Mutations in a nanobody against a Geotoga petraea protein

The starting design is a 125-residue nanobody whose three binding loops (CDRs) sit against strands and neighbouring helices of its target, a predicted nucleotidyltransferase from Geotoga petraea. All structures and binding outcomes here are computed, not measured.

Target: MNKNIKNEIEKITNKIKDTENIKKIYLFGSYAYGNPNINSDIDLCIISDGNKRKIEIMNDIREKIGYSIDYPLDIIVYKPEEFIERANSKTSLENKISNNGVVIYEKRAS

Starting design: EVQLLESGGGEVQPGGSLRLSCAASGFNVDTYIMSWYRQAPGKQREWVSTIWGEFFIDYAESVKGRFTISRDNAKNTLYLQMSSLRAEDTAVYYCAKLDQLDSSDPYGPDDPDYWGQGTLVTVKP

Predicted starting complex, target first:
Amino acid sequence: MNKNIKNEIEKITNKIKDTENIKKIYLFGSYAYGNPNINSDIDLCIISDGNKRKIEIMNDIREKIGYSIDYPLDIIVYKPEEFIERANSKTSLENKISNNGVVIYEKRAS
Amino acid sequence: EVQLLESGGGEVQPGGSLRLSCAASGFNVDTYIMSWYRQAPGKQREWVSTIWGEFFIDYAESVKGRFTISRDNAKNTLYLQMSSLRAEDTAVYYCAKLDQLDSSDPYGPDDPDYWGQGTLVTVKP
């Protein structure tokens, strides 16, 4: 189980990181800090700082991923400032992600 | 500033044990991909072990069953517990931080984004 999920997360991440202006990807939820089972979602939080609207960024990501995903996949897209602001609330999902999630991609500074 | 400081190396007899430590600063070891590498004299640096998230731990085949990677969140420290040491385990061991998950690129883990200075492990004949 863990080998198959690990490989799937790696494949998805490789497809997403080629999308323009992806700054950071967190894995969160059951596979990062919970109790995953066969029906658990892969939960990804994606930080993008480009000029596109979040819906356009999501569409680009979905196109790169395609339909060959073997596991349920949940994706949330944020602009960097939006994520930081929402993470200030100690009970927010964004706070949990920033403190307990796993950074699986972070773009290097140019 | 990201810094990694390895310690715990030394001389040990075959079959012996050592625990290596890597004290990290500038980031939390819990929320990043962390690895151990080693480089024997005259050889290329090779991957030893990686940990990320609570459930994803992997080892090079040559060390599986003998080495255990772990971390201590309170001390922000990565560990490598080495047991049943053999002469071929003699190397400088490096702690590494990876900013990207990429198992499809065999050169990715060989050039992590940040390295420690290394700690020497010598297994005597």

Numbering runs sequentially along each chain, without an antibody scheme. Binder Thr31, Leu101 and Asp99 form backbone hydrogen bonds with target Val103, Ile104 and Glu106, respectively. In CDR2, Trp52 and Phe56 rest on target Lys6 and Ile9. Each mutant is compared with the parent sequence, meaning the best design so far.

1. Verdict on W52V with F56T? Strongly detrimental to predicted binding. In the parent sequence, Trp52 spans target Lys6, Ile9, Val102 and Ile104, while Phe56 covers target Ile5, Lys6 and Ile9. The mutant cannot be placed reliably. Smaller side chains probably leave this largely nonpolar patch unfilled, though neither mutation can be blamed alone.

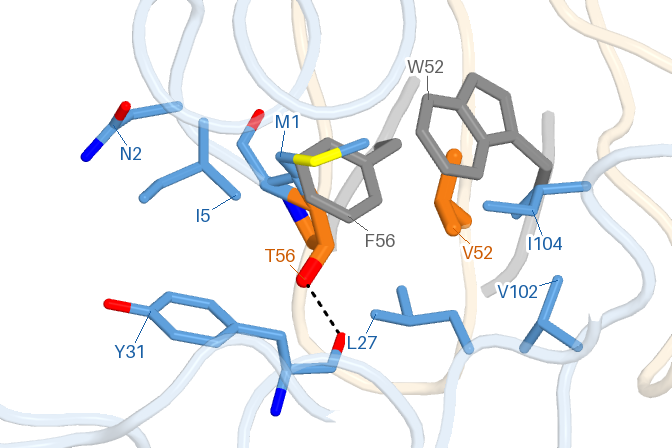
W52V and F56T, with old side chains gray, new ones orange, and target residues including Ile5, Val102 and Ile104 blue. In every panel, a dashed line is a polar contact in that particular model; only those that persist from model to model count as bonds in the text.

2. Is binding preserved with G53W and D113E? No, it is predicted to fall. Binder Gly53 grazes target Ala32 and Val102, and Asp113 in CDR3 forms a salt bridge with target Arg108. Tryptophan may crowd CDR2, or the longer glutamate may misalign the bridge, but no dependable pose distinguishes these possibilities.

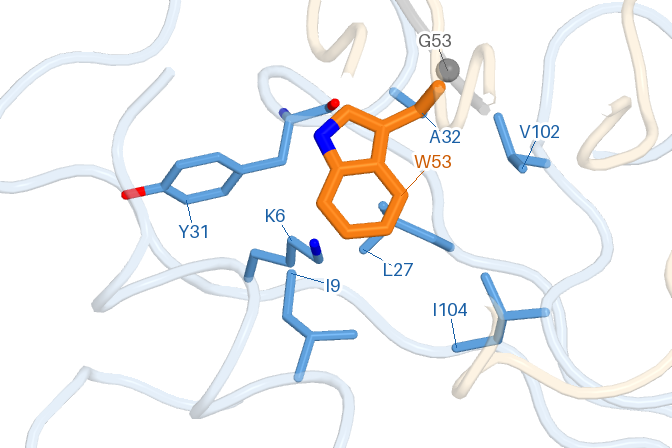
G53W with target Tyr31, Ala32 and Val102.

3. Do D99G and D113E make the association less stable? Yes, far less stable in the prediction. The original CDR3 aspartates engage target Glu106 and Arg108. Glycine could loosen the backbone that pairs with Glu106, but the mutant's placement is uncertain and D113E may contribute.

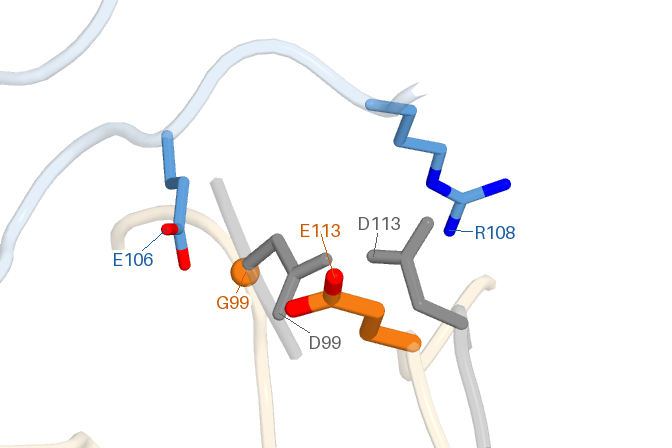
D99G and D113E with target Glu106 and Arg108.

4. Verdict on I33R? Predicted to be highly detrimental. Ile33 in CDR1 lightly contacts target Val103 and Ile104. No convincing pose emerges for the mutant, but a long, charged arginine plausibly fits poorly beside this hydrophobic strand.

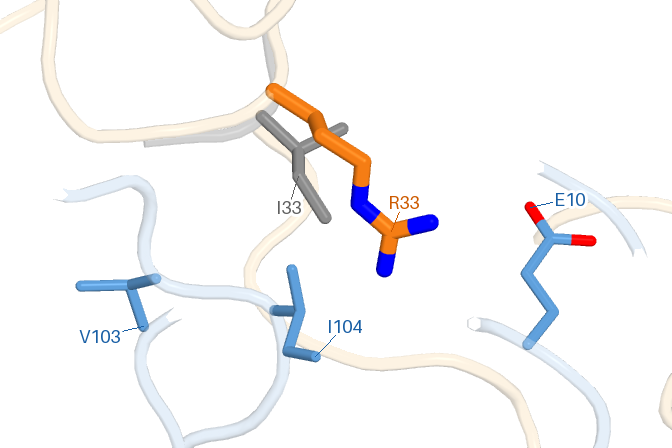
I33R with target Glu10, Val103 and Ile104.

5. Is binding preserved in the D99K mutant? No, predicted binding drops sharply. Binder Asp99 lies near the like charge of target Glu106, so lysine might seem attractive. However, target Arg108 is also nearby and could repel it, an inference made without a reliable mutant pose.

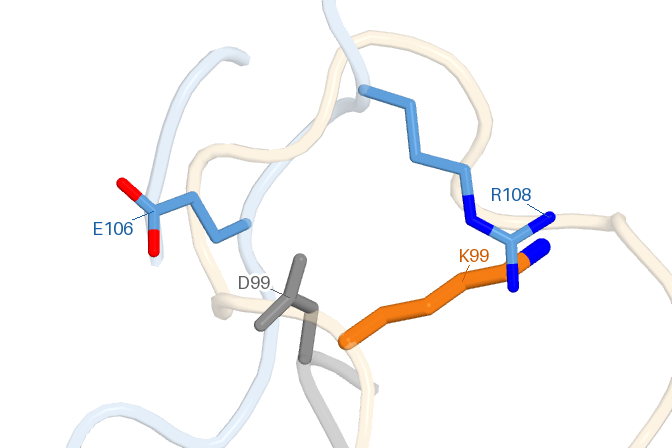
D99K laid onto the earlier design's pose, with target Glu106 and Arg108.

6. Do Q100H and L101R make the association less stable? Yes, its computed stability is much lower. In CDR3, Gln100 lies against target Tyr105, and Leu101 against target Glu10 and Ile104. The new contacts are unresolved. Putting a charge beside Ile104 may be costly, although histidine's share is unknown.

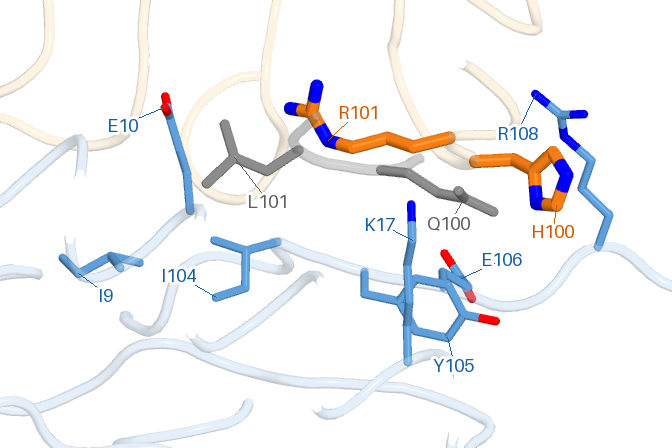
Q100H and L101R laid onto the earlier design's pose, with target Glu10, Ile104 and Tyr105.

7. Verdict on L101N? Severely detrimental, as modelled. Binder Leu101 both covers target Ile104 and bonds to its backbone. The mutant has no trustworthy pose, but asparagine is polar and similar in size, which suggests that leucine's hydrophobic character matters.

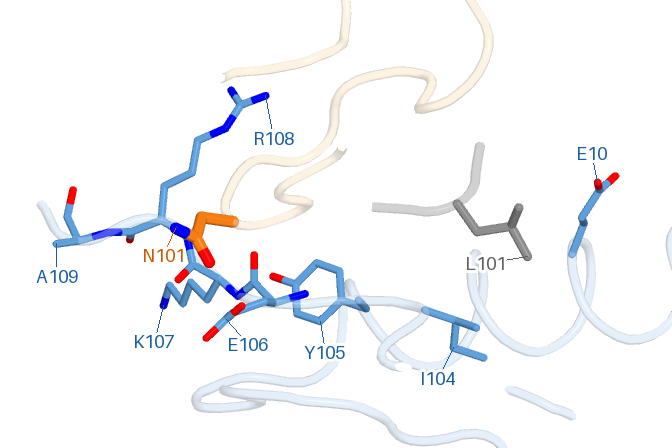
L101N laid onto the earlier design's pose, with target Glu10 and Ile104.

8. Is binding preserved in the D102Y mutant? No, it is expected to be greatly reduced. Asp102 in CDR3 makes no consistent target contact, and the mutant's position is uncertain, so contacts do not explain this result. Aspartate might support the loop's shape.

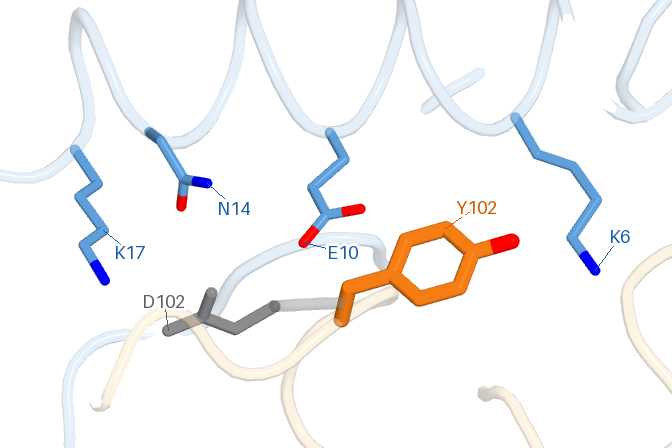
D102Y with target Glu10, Asn14 and Lys17.

9. Does D99Y make the association less stable? No, it is predicted to become more stable. Binder Tyr99 keeps the backbone bond to target Glu106 and now leans on target Arg108. Removing charge repulsion while adding an aromatic face probably helps. Elsewhere, binder Ile33 settles against target Ile104, and binder Phe55 and Phe56 reach target Met1. D99Y joins the parent sequence.

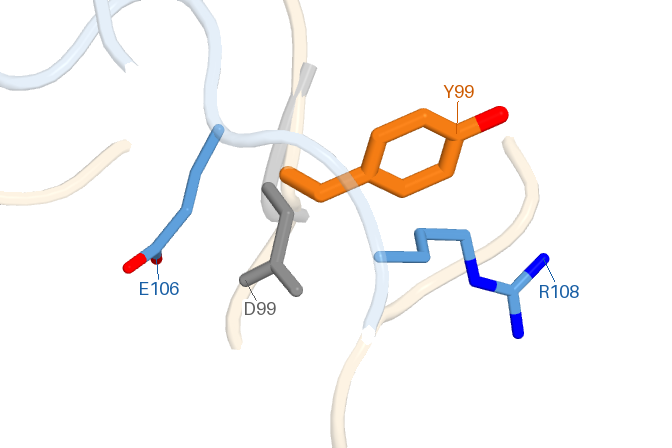
D99Y with target Glu106 and Arg108.

10. Verdict on E54A? Beneficial for predicted binding. Glu54 in CDR2 bonds backbone to backbone with target Ala32, and alanine extends this to target Tyr31, perhaps because a small, neutral residue sits closer. Binder Phe56 trades target Met1 for Asn2, binder Ser103 gains a hydrogen bond to target Asn14, and binder Phe55 leaves target Met1 and Gly34. E54A is carried forward.

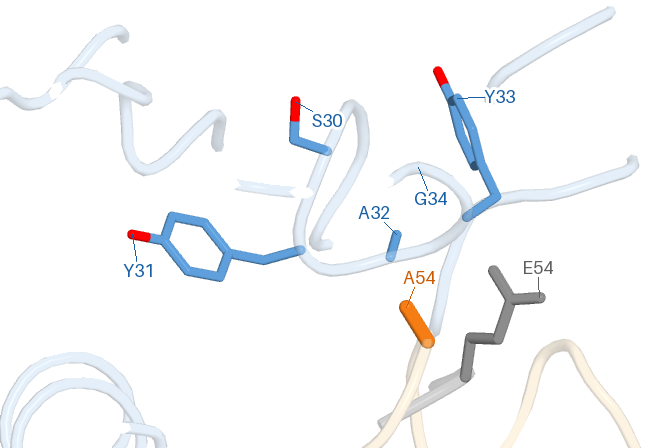
E54A with target Tyr31, Ala32 and Tyr33.

11. Is binding preserved in the Y32F mutant? No, modelled binding is reduced. Either ring at this CDR1 position rests on target Val103, so packing does not explain the loss. The hydroxyl may matter, since it bonds to target Glu106 in the starting design, though that bond is not evident in the current parent sequence.

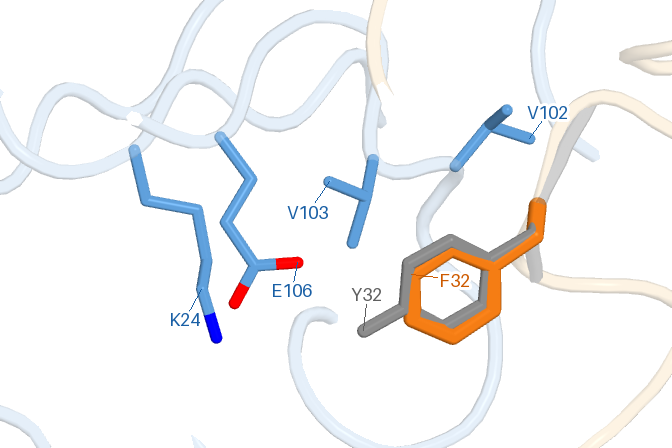
Y32F with target Val103 and Glu106.

12. Does I33L make the association less stable? Yes, according to the prediction. Both isomers contact target Ile104. Binder Ser103 gains a backbone hydrogen bond with target Glu10 and binder Asp111 a salt bridge with target Arg108, while binder Phe56 loses target Asn2. These shifts offer no clear explanation, though isoleucine's branching may fit CDR1 better.

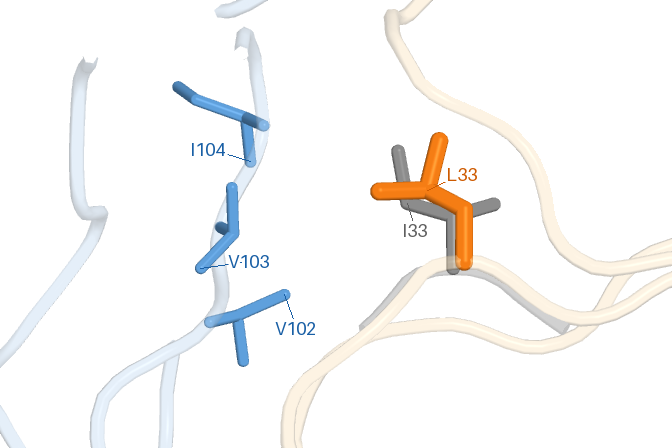
I33L with target Val102, Val103 and Ile104.

13. Verdict on D30R? Computed to be beneficial. Asp30 in CDR1 only skims target Gly101 and Val102, whereas arginine also brushes target Ala32, Tyr33, Asn99 and Asn100. Its reach or charge may help, but such light contacts leave the cause unsettled. D30R enters the parent sequence.

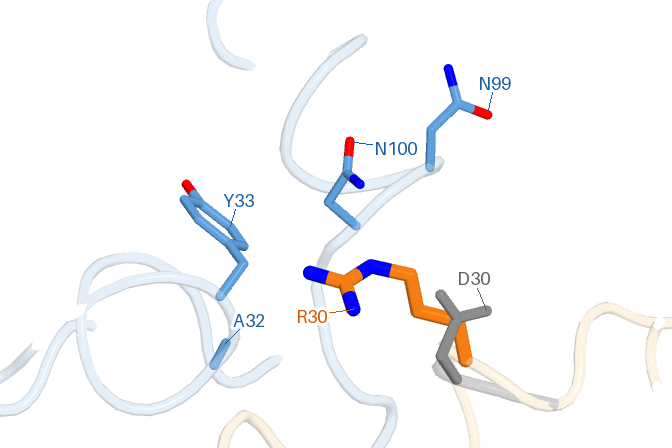
D30R with target Ala32, Tyr33, Asn99 and Asn100.

14. Is binding preserved in the Y32A mutant? No, a large loss is predicted. Binder Tyr32 here covers target Val103 and hydrogen-bonds to Glu106, while alanine holds no lasting contact. Binder Leu101 also loses its packing against target Ile104, binder Ser103 switches its bonding from target Asn14 to Glu10, and binder Asp111 meets target Arg108. The tyrosine seems to help seat the neighbouring CDR3.

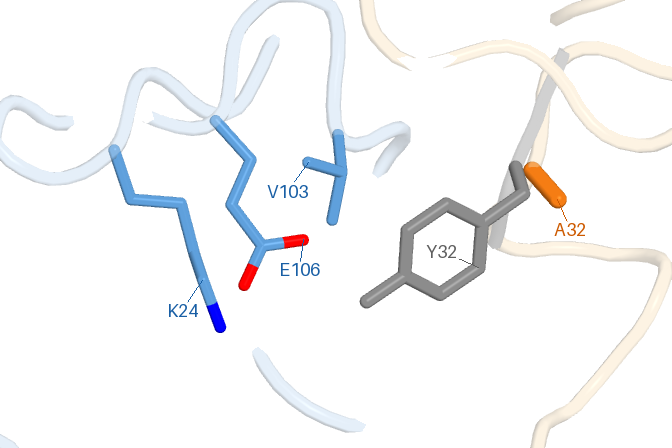
Y32A with target Lys24, Val103 and Glu106.

15. Do F55V and P112V make the association less stable? No, modelled stability rises. Val55 in CDR2 retains target Asn2 and Pro36 but gives up phenylalanine's contact with target Tyr31. Position 112 in CDR3 scarcely reaches target Arg108 with either side chain. The contacts do not account for the gain, and neither mutation earns sole credit. Both are kept.

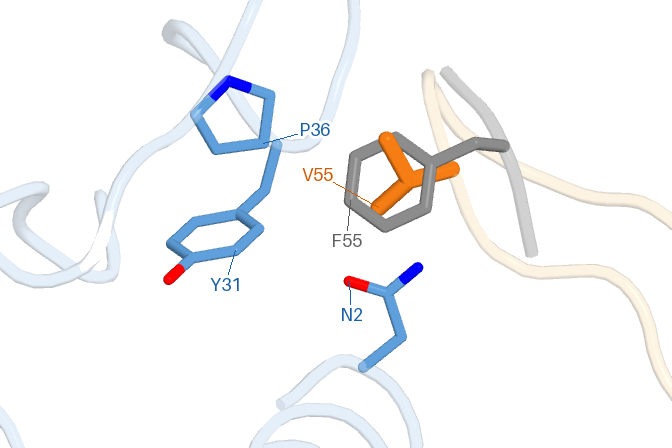
F55V with target Asn2, Tyr31 and Pro36.

16. Verdict on Y99E? Strongly detrimental in the prediction. Binder Glu99 retains the backbone bond to target Glu106 and the packing against Arg108, even forming a salt bridge with that arginine. However, binder Asp113 loses its own bridge there. The mutation probably just exchanges one ion pair for another while returning negative charge to Glu106's neighbourhood.

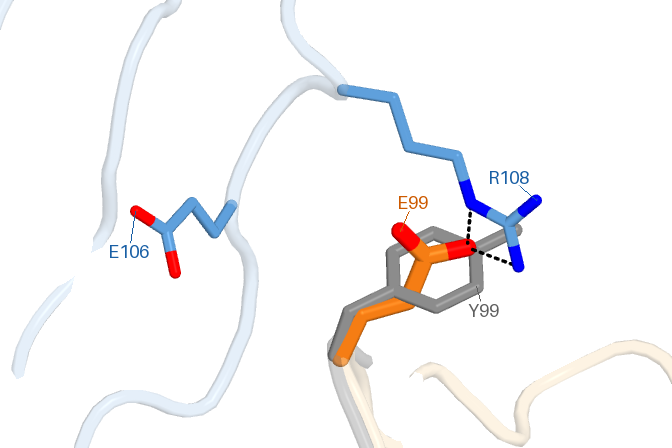
Y99E with target Glu106 and Arg108.

17. Is binding preserved in the G53Y mutant? No, computed binding is much weaker. Binder Gly53 lies lightly beside target Tyr31, Ala32 and Val102, whereas tyrosine presses on target Ala32 and Tyr33. Binder Trp52 loses target Leu27 and Val102 and picks up Glu10. Binder Thr31 loses target Asn100, while binder Tyr32 gains packing against target Glu106. The added bulk appears to shift Trp52 off its hydrophobic seat.

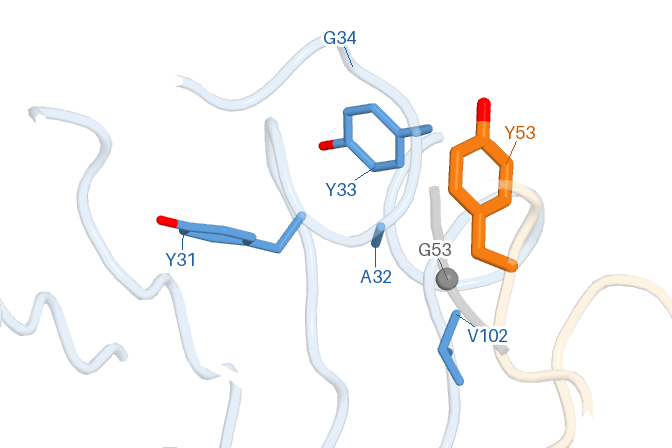
G53Y with target Ala32, Tyr33 and Val102.

18. Do T31Y and D58Y make the association less stable? Yes, it is predicted to be far less stable. The new CDR1 tyrosine keeps the backbone bond to target Val103 and adds a bond to the backbone of target Asn99, but loses target Gly101. In CDR2, Tyr58 still touches target Lys6 without aspartate's salt bridge, and binder Trp52 loses target Lys6 and Val102. Either added bulk or lost charge pairing could be responsible.

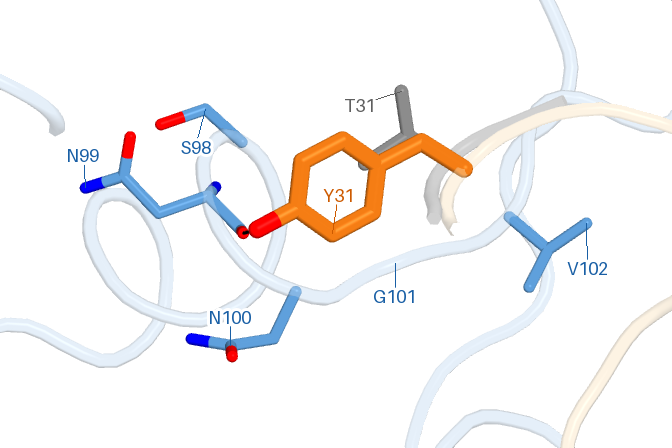
T31Y with target Asn99, Asn100 and Gly101.

The best design overall is mutant 15, which carries D30R, E54A, F55V, D99Y and P112V. Its interface is modelled with confidence, and its predicted binding is far better than the starting design's.

Final design: EVQLLESGGGEVQPGGSLRLSCAASGFNVRTYIMSWYRQAPGKQREWVSTIWGAVFIDYAESVKGRFTISRDNAKNTLYLQMSSLRAEDTAVYYCAKLYQLDSSDPYGPDDVDYWGQGTLVTVKP

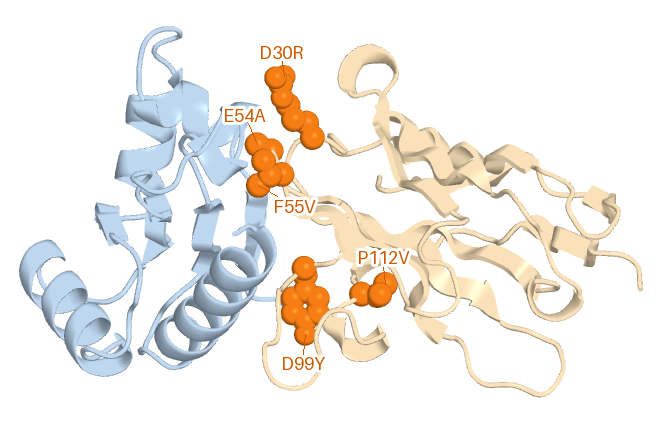
The final complex, with the target pale blue, the binder pale orange and side chains that differ from the start as orange spheres.

Against this target, the predictions favor backbone pairing from binder positions 31, 99 and 101 to the target strand running from Val103 to Glu106. Around it, they prefer binder Tyr32 over phenylalanine or alanine, hydrophobic Ile33 and Leu101 against target Ile104, and an uncharged aromatic Tyr99 beside target Arg108. In CDR2, they favor large aromatics at 52 and 56, tested only as a pair, with glycine at 53 and a small, neutral residue at 54. Arginine is preferred at binder position 30, as are valines at 55 and 112 together.

The favored interface also retains salt bridges from binder Asp58 to target Lys6 and binder Asp113 to target Arg108, though neither is tested alone. On the binder, the predictions argue against bulk at 53, charge at 99, polar replacements at 33 or 101, and tyrosine in place of Asp102. They give little reward to a new contact that comes at the expense of an established one.